# Side-chain replacements in a nanobody against an Hpt domain protein

The target was an Hpt domain protein from Bacteriovoracales.

Target sequence: MLFNDKNLVAMFHGDEDIFLEIKADFIRTYQEMVDRIKDAAKHNDADELQISAHTLKGVLSTFCAEPIKELAFELETMGKEKVTSGALEKTLALEVQMKQLIKELENFDSSSMK

Starting nanobody, numbered sequentially along the chain: QVQLQESGGGLVQAGGSLRLSCAASGRTGDIFVNGWFRQAPGKEREFVAAVLWAIGYRYYADSVKGRFTISRDNAKNTVFLQMNSLKPEDTAVYYCAGAEEFSGLRGPESYDYWGKGTQVTVSS

Co-folded model of the target and the binder:
Amino acid sequence: MLFNDKNLVAMFHGDEDIFLEIKADFIRTYQEMVDRIKDAAKHNDADELQISAHTLKGVLSTFCAEPIKELAFELETMGKEKVTSGALEKTLALEVQMKQLIKELENFDSSSMK
Amino acid sequence: QVQLQESGGGLVQAGGSLRLSCAASGRTGDIFVNGWFRQAPGKEREFVAAVLWAIGYRYYADSVKGRFTISRDNAKNTVFLQMNSLKPEDTAVYYCAGAEEFSGLRGPESYDYWGKGTQVTVSS
């Protein structure tokens, strides 16, 4: 599982309705966030790579998705250090994990957040 | 240590508008969520609005939806509450709140930092 379900339940305890809204927004928008990073990597735009990866890292922290968050952090660090070599390959690996995360979130029973 | 300070309260006629500001100072770290609460005399503190900054998610109490808007000026570490179409029922002390970790939006216990409050009085 790409997110810590016990931590996620604890984070949203009593706020299931809020979690469901945030989850729906994330499912709708995640590909745009990944595409932003991918575009920055393709164009060797280190500043945009840093900014776009930072944004995704923050969102992944909200979902307790630590393994994928580490990939986003690595991409952010590459952008900060002005090193774009290998960023596209890492972003494609991130994209695969993001799609799996979305599947896991869609199948997740959030009723324990009540 | 983070300090929050509200401003912009006052007396306004029903139907009017006010904009509250919440300035953050000190070592703020990464504030994940900001909220606004209010407390009328003899009532419990109630949730008004919140924003989760990482995803830009904004949530409003039903009583203020469509009338109030929460926003931010990142350059100044200032959070705003734009209050339109004010009603006498909106009369309260308004409190700004913040948390460095998300643990909920609506409960006062979810927030680590609080301002001292600003009075909003809406006359009929």

All structures and binding outcomes here were computed from modelled complexes rather than measured.

## CDR2 and CDR3 against the target helices

The first variant carried Y57D in CDR2, where the tyrosine had rested against target I18, E21 and I22 and hydrogen-bonded to E21. The binder was predicted to be looser than the parent sequence, meaning the best design so far, and the replacement was dropped. No reliable binding pose emerged. Aspartate probably gave up the ring's packing while putting a negative charge beside target E21.

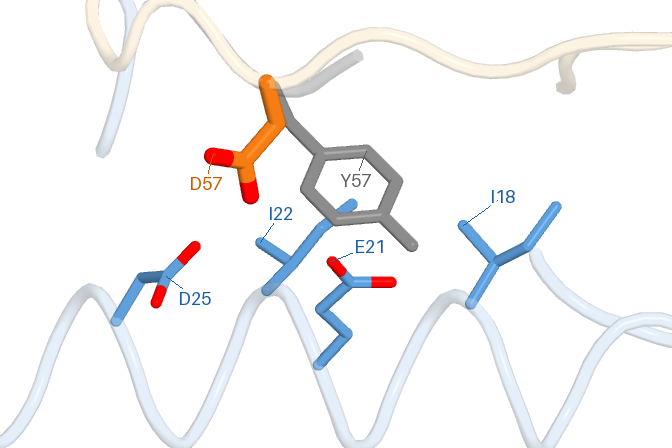
Y57D near target I18, E21, I22 and D25, with the old side chain gray, the new one orange and target residues blue. Throughout, dashed lines are the polar contacts of just the one model drawn; the text goes by what most predictions agree on, which may be fewer bonds.

Next came F102W with G104S in CDR3. F102 had touched target M11 and F12, while G104 had no consistent partner. The pair appeared detrimental to predicted binding and was discarded. The binder could not be placed confidently. The larger indole may have fitted poorly, or the loop may have needed glycine's flexibility.

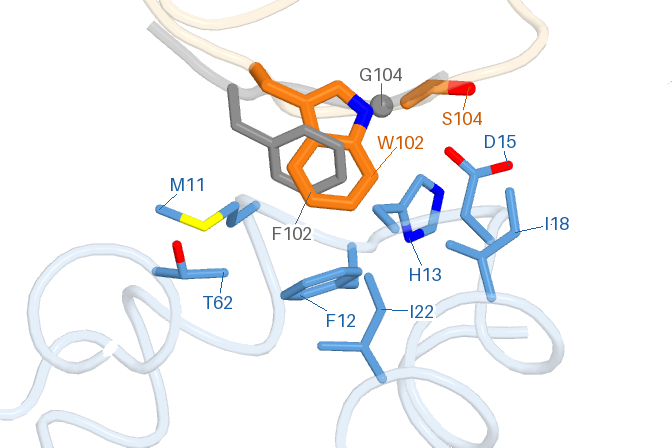
F102W and G104S laid onto the parent's pose, near target M11, F12, D15 and T62.

I55L and Y57H changed two CDR2 residues: I55 had contacted target I22 and V59, and Y57 had covered target I18, E21 and I22. The modelled interface was plausibly as stable as before, so the parent sequence stayed. L55 kept both partners, and H57 lay against target E21 and D25, hydrogen-bonding to D25. Binder E101 gained a salt bridge to target K69, while binder R106 left target I18. Gains and losses may have cancelled.

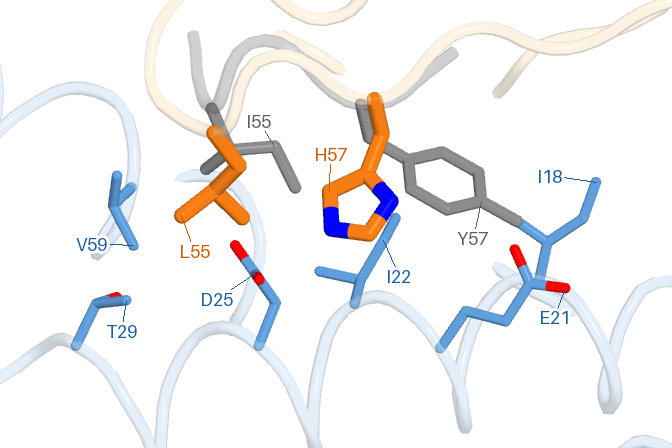
I55L and Y57H beside target E21, I22, D25 and V59.

I55L was then paired with F102Y, again replacing the isoleucine on target I22 and V59, along with the phenylalanine on target M11 and F12. Predicted affinity came out far ahead, and this variant became the parent sequence. L55 touched target F26 and V59, Y102 added target T62 to the ring's earlier partners, and binder R106 lost target I18. Leucine's different branching and tyrosine's extra reach may both have improved the fit, but neither was tested alone.

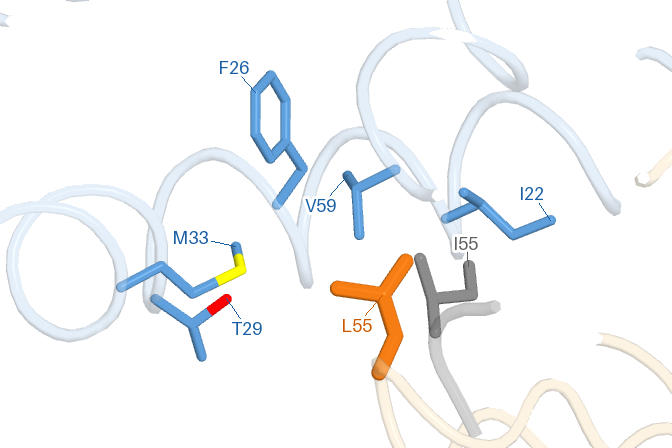
I55L among target I22, F26, T29, M33 and V59.

F32T and Y102G replaced a CDR1 ring lying on target G58 and V59 and the CDR3 ring on target M11, F12 and T62. The calculations suggested much poorer binding, and both rings were retained. The variant had no dependable pose. Threonine and glycine presumably left too much surface uncovered, although the cost could not be divided between them.

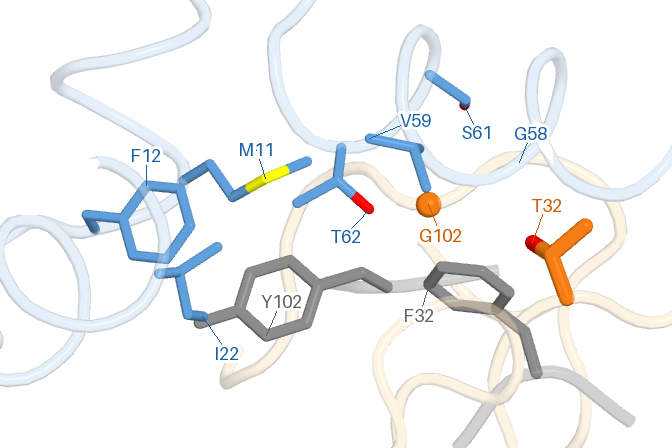
F32T and Y102G with target M11, F12, G58, V59 and T62.

Another variant combined L55Y in CDR2 with R106L in CDR3. L55 had sat against target F26 and V59, and R106 had formed a salt bridge with target D15. This binder was expected to be far looser than the parent sequence and was set aside. Its placement was uncertain. Tyrosine may have been too bulky for that hydrophobic patch, and leucine could not supply arginine's charge.

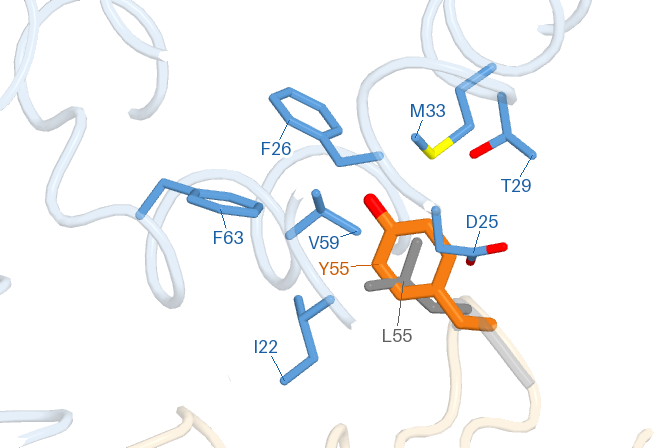
L55Y surrounded by target I22, F26, M33, V59 and F63.

## CDR1 and CDR2 around target H54 to V59

G29F added a side chain in CDR1, where glycine had offered only a backbone hydrogen bond to target H54. It appeared beneficial to binding in the prediction and was carried forward. F29 kept that bond and packed against target Q50, I51 and H54. The ring likely helped by covering helix surface that glycine had left exposed.

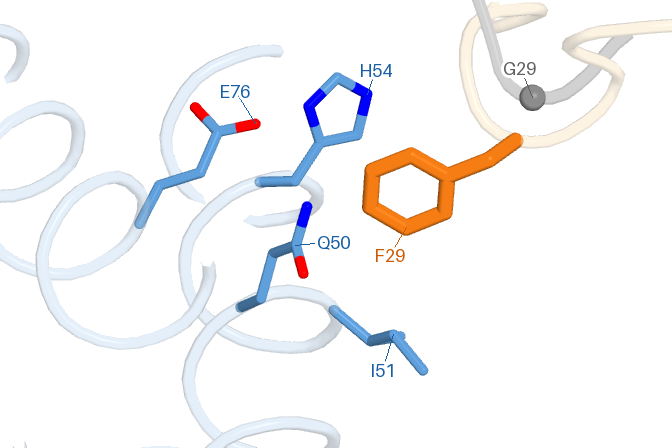
G29F next to target Q50, I51 and H54.

A54L enlarged a CDR2 alanine that had only grazed target T55 and V59. The computed interface was plausibly much less stable, so alanine stayed. No convincing bound arrangement was found. The light contact probably reflected a tight space with room for a methyl group and little more.

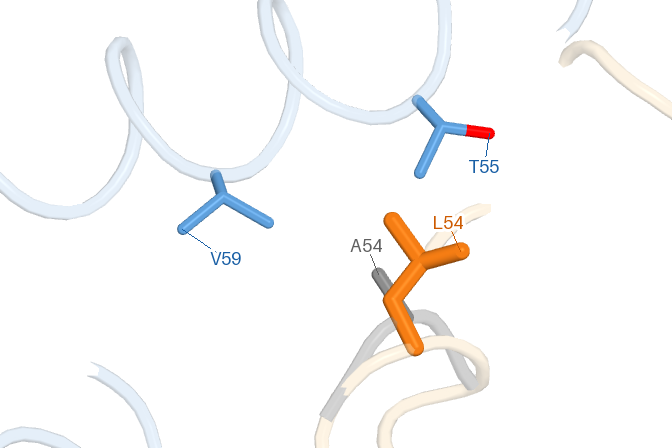
A54L facing target T55 and V59.

F32L came together with Y59K. Binder F32 had contacted target G58 and V59, and binder Y59, in CDR2, had leaned on target I18. Set against the parent sequence, predicted affinity fell far behind, and the variant was dropped. L32 touched only target G58, and K59 had no stable partner.

Elsewhere, binder W53 reached target T55 and binder R106 hydrogen-bonded to the backbone of target M11, but binder L55 lost target D25 and binder Y57 lost its bond to target E21. Removing the ring from target I18 was one possible cause, though the two replacements were not separated.

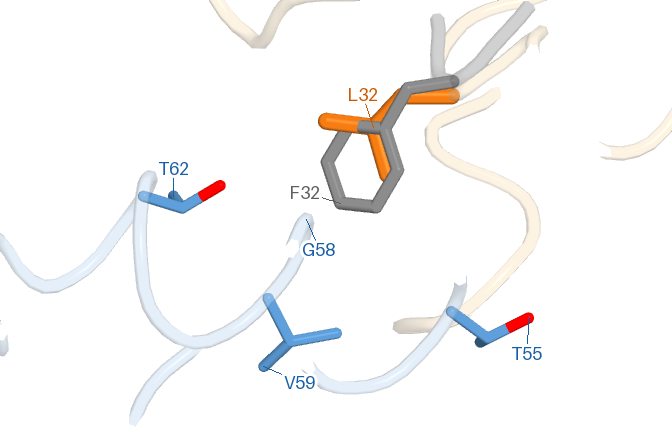
F32L alongside target T55, G58, V59 and T62.

## CDR2 around target I18 to D25

Y57F removed the hydroxyl from the tyrosine that packed against target I18, E21 and I22 and hydrogen-bonded to E21. Modelling suggested essentially unchanged binding, and the parent sequence kept tyrosine. F57 held all three packing partners without the bond, and binder F29 lost its backbone bond to target H54. Together with the aspartate and histidine variants, this implied that an aromatic ring mattered more here than that particular hydrogen bond.

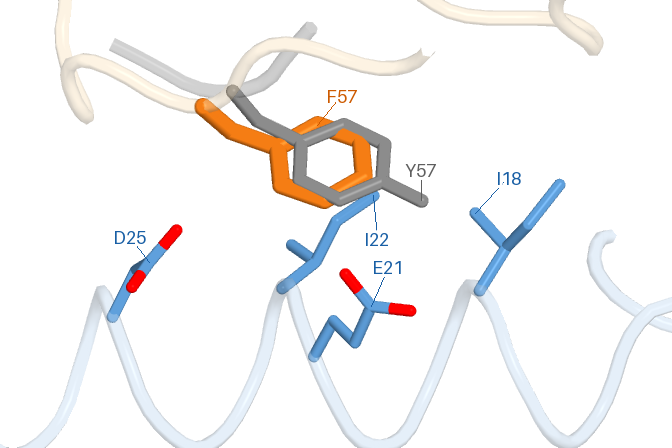
Y57F with target I18, E21, I22 and D25.

L52I moved the branch point of a CDR2 side chain that touched target I22. The binder was predicted to be tighter, and I52 entered the parent sequence. It still touched just target I22, so the contacts did not explain the gain. Isoleucine's beta branch may have suited the local backbone better.

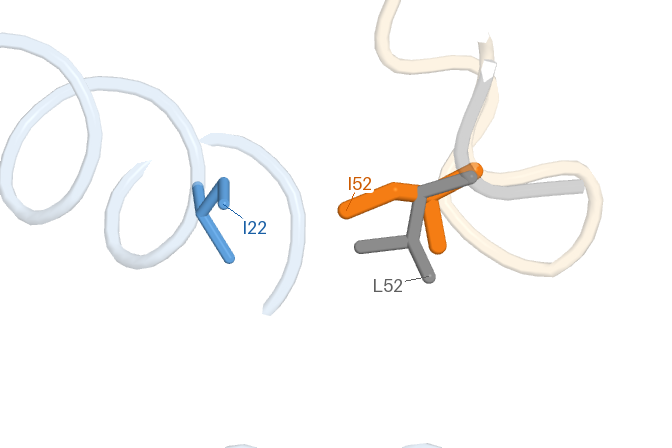
L52I opposite target I22.

## The contact loops and their neighbouring residues

F32L returned, this time with W53P in CDR2. F32 had lain on target G58 and V59, whereas W53 had no lasting target contact. The pair appeared beneficial to modelled binding, and both replacements were kept. L32 contacted only target G58, P53 made no steady contact, and binder Y57 gained target D25.

Proline restricts the backbone and might have held CDR2 in a useful shape, but its contribution was not isolated. Since leucine was acceptable here, Y59K became the stronger suspect in the earlier F32L pairing.

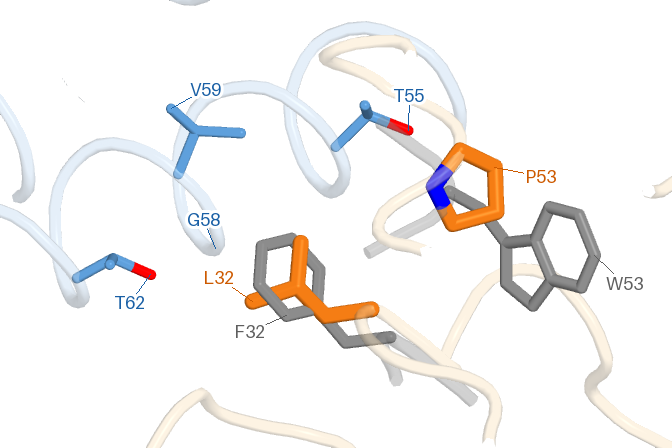
F32L and W53P, shown with target T55, G58, V59 and T62.

G56D and R58T altered two CDR2 residues: G56 had just brushed target D25, and R58 had no regular partner on the target. Computed affinity came out far behind the parent sequence, and neither was adopted. Neither new side chain engaged the target steadily, and binder F29 regained its backbone bond to target H54, so the contacts left the loss unexplained. The turn may have needed glycine, or the more negative loop may have been repelled by target E21 and D25.

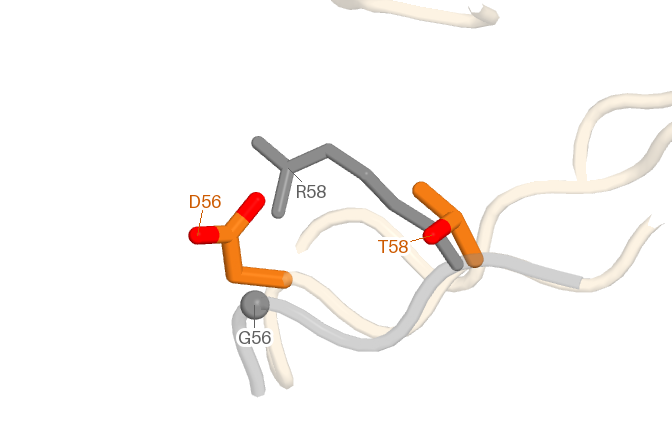
G56D and R58T, with no target residue close enough to be drawn.

In CDR1, F29L was combined with L32W. By then F29 rested on target I51 and H54, and L32 on target G58. The prediction pointed to much poorer binding, leaving the parent sequence unchanged. L29 made only a backbone hydrogen bond to target H54. W32 covered target G58 and V59 and hydrogen-bonded to target T62, but binder Y102 lost target I22 and T62. Tryptophan may have displaced that tyrosine, compounding the lost packing at binder position 29.

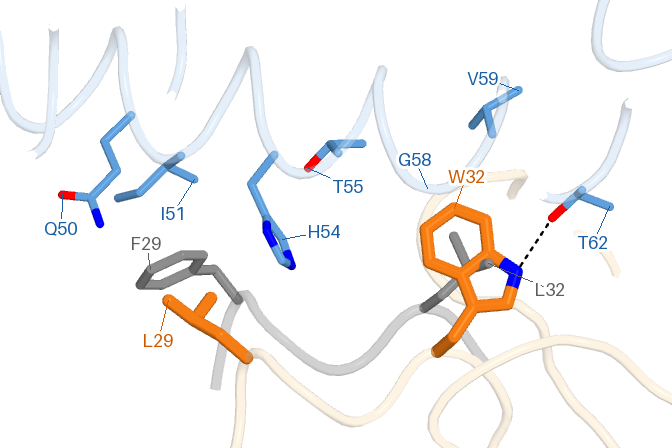
F29L and L32W along target I51, H54, G58, V59 and T62.

Y59F took the hydroxyl off the CDR2 tyrosine that leaned on target I18. The binder was expected to be much looser than the parent sequence, so tyrosine remained. No trustworthy pose was obtained. Packing alone did not account for this, because phenylalanine retains the ring. The hydroxyl, also absent in the lysine variant, may have had a polar or structural role.

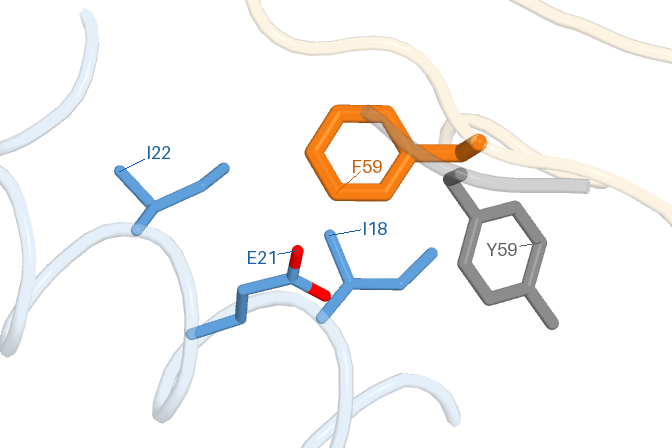
Y59F near target I18, E21 and I22.

L32F with Y57P restored the CDR1 phenylalanine, where leucine had touched target G58, and replaced the tyrosine that spanned target I18, E21, I22 and D25. The modelled interface was plausibly far less stable, and the variant was rejected. F32 regained target V59, but P57 reached only target E21 and D25, without the hydrogen bond to E21. Binder F29 recovered its bond to target H54, and target I22 gained binder L55 while losing binder Y102. Proline was the likelier cause, since F32 had been present in earlier parents.

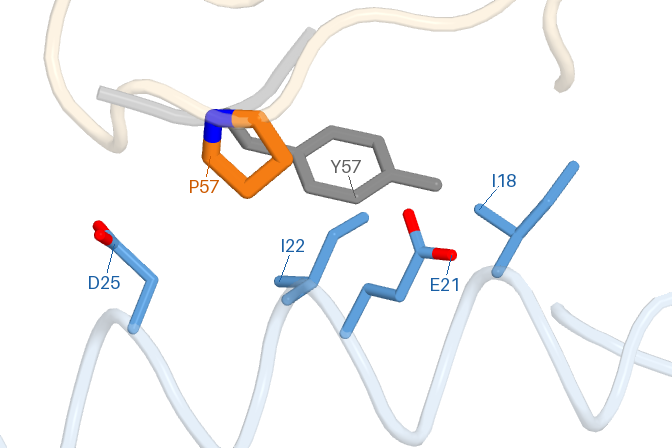
Y57P beside target I18, E21, I22 and D25.

L105Q put an amide in place of a CDR3 leucine that packed against target I18. It appeared strongly detrimental to predicted binding and was not kept. The complex could not be modelled with confidence. A polar side chain was probably a poor partner for the target isoleucine's hydrocarbon surface.

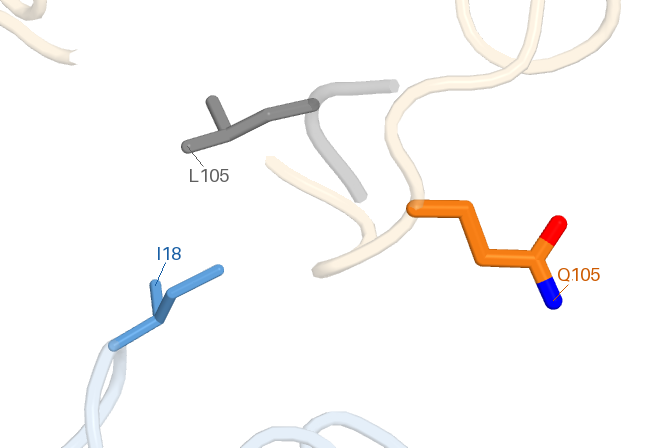
L105Q laid onto the parent's pose, next to target I18.

## The interface as a whole

The best design carried G29F, F32L, L52I, W53P, I55L and F102Y. Its interface was modelled confidently, and it was predicted to bind far better than the starting nanobody.

Final sequence: QVQLQESGGGLVQAGGSLRLSCAASGRTFDILVNGWFRQAPGKEREFVAAVIPALGYRYYADSVKGRFTISRDNAKNTVFLQMNSLKPEDTAVYYCAGAEEYSGLRGPESYDYWGKGTQVTVSS

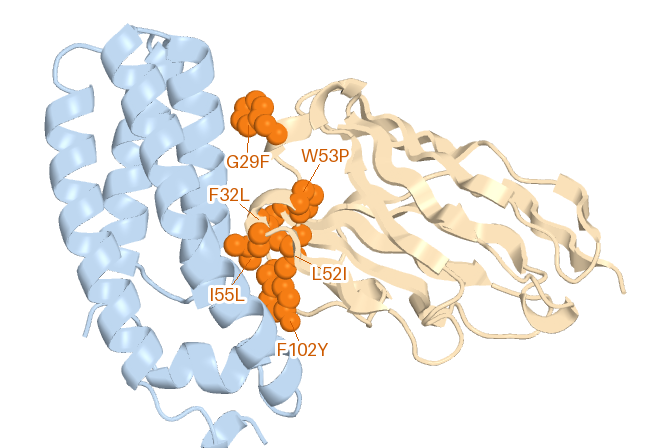
The whole final complex, with the target pale blue, the binder pale orange and side chains that differ from the start as orange spheres.

The predictions favored well-fitted hydrophobic and aromatic side chains across the target's helices. Around target I18, E21 and I22, that meant an aromatic ring at binder position 57, tyrosine specifically at 59, isoleucine at 52 and leucine at 105. They also favored binder F29 over target I51 and H54. Two gains came as pairs: binder L55 with Y102, facing target F26 and V59 and target M11, F12 and T62 respectively, and binder L32 with P53. Binder R106 supplied a salt bridge to target D15, though its value was never tested alone.

The predictions disfavored aspartate at binder position 57, extra bulk at 54 and a polar residue at 105. On the weaker evidence of paired replacements, they also argued against large rings at 55, tryptophan at 32 or 102, removing the rings at 57 or 102, and making CDR2 more negative near target E21 and D25.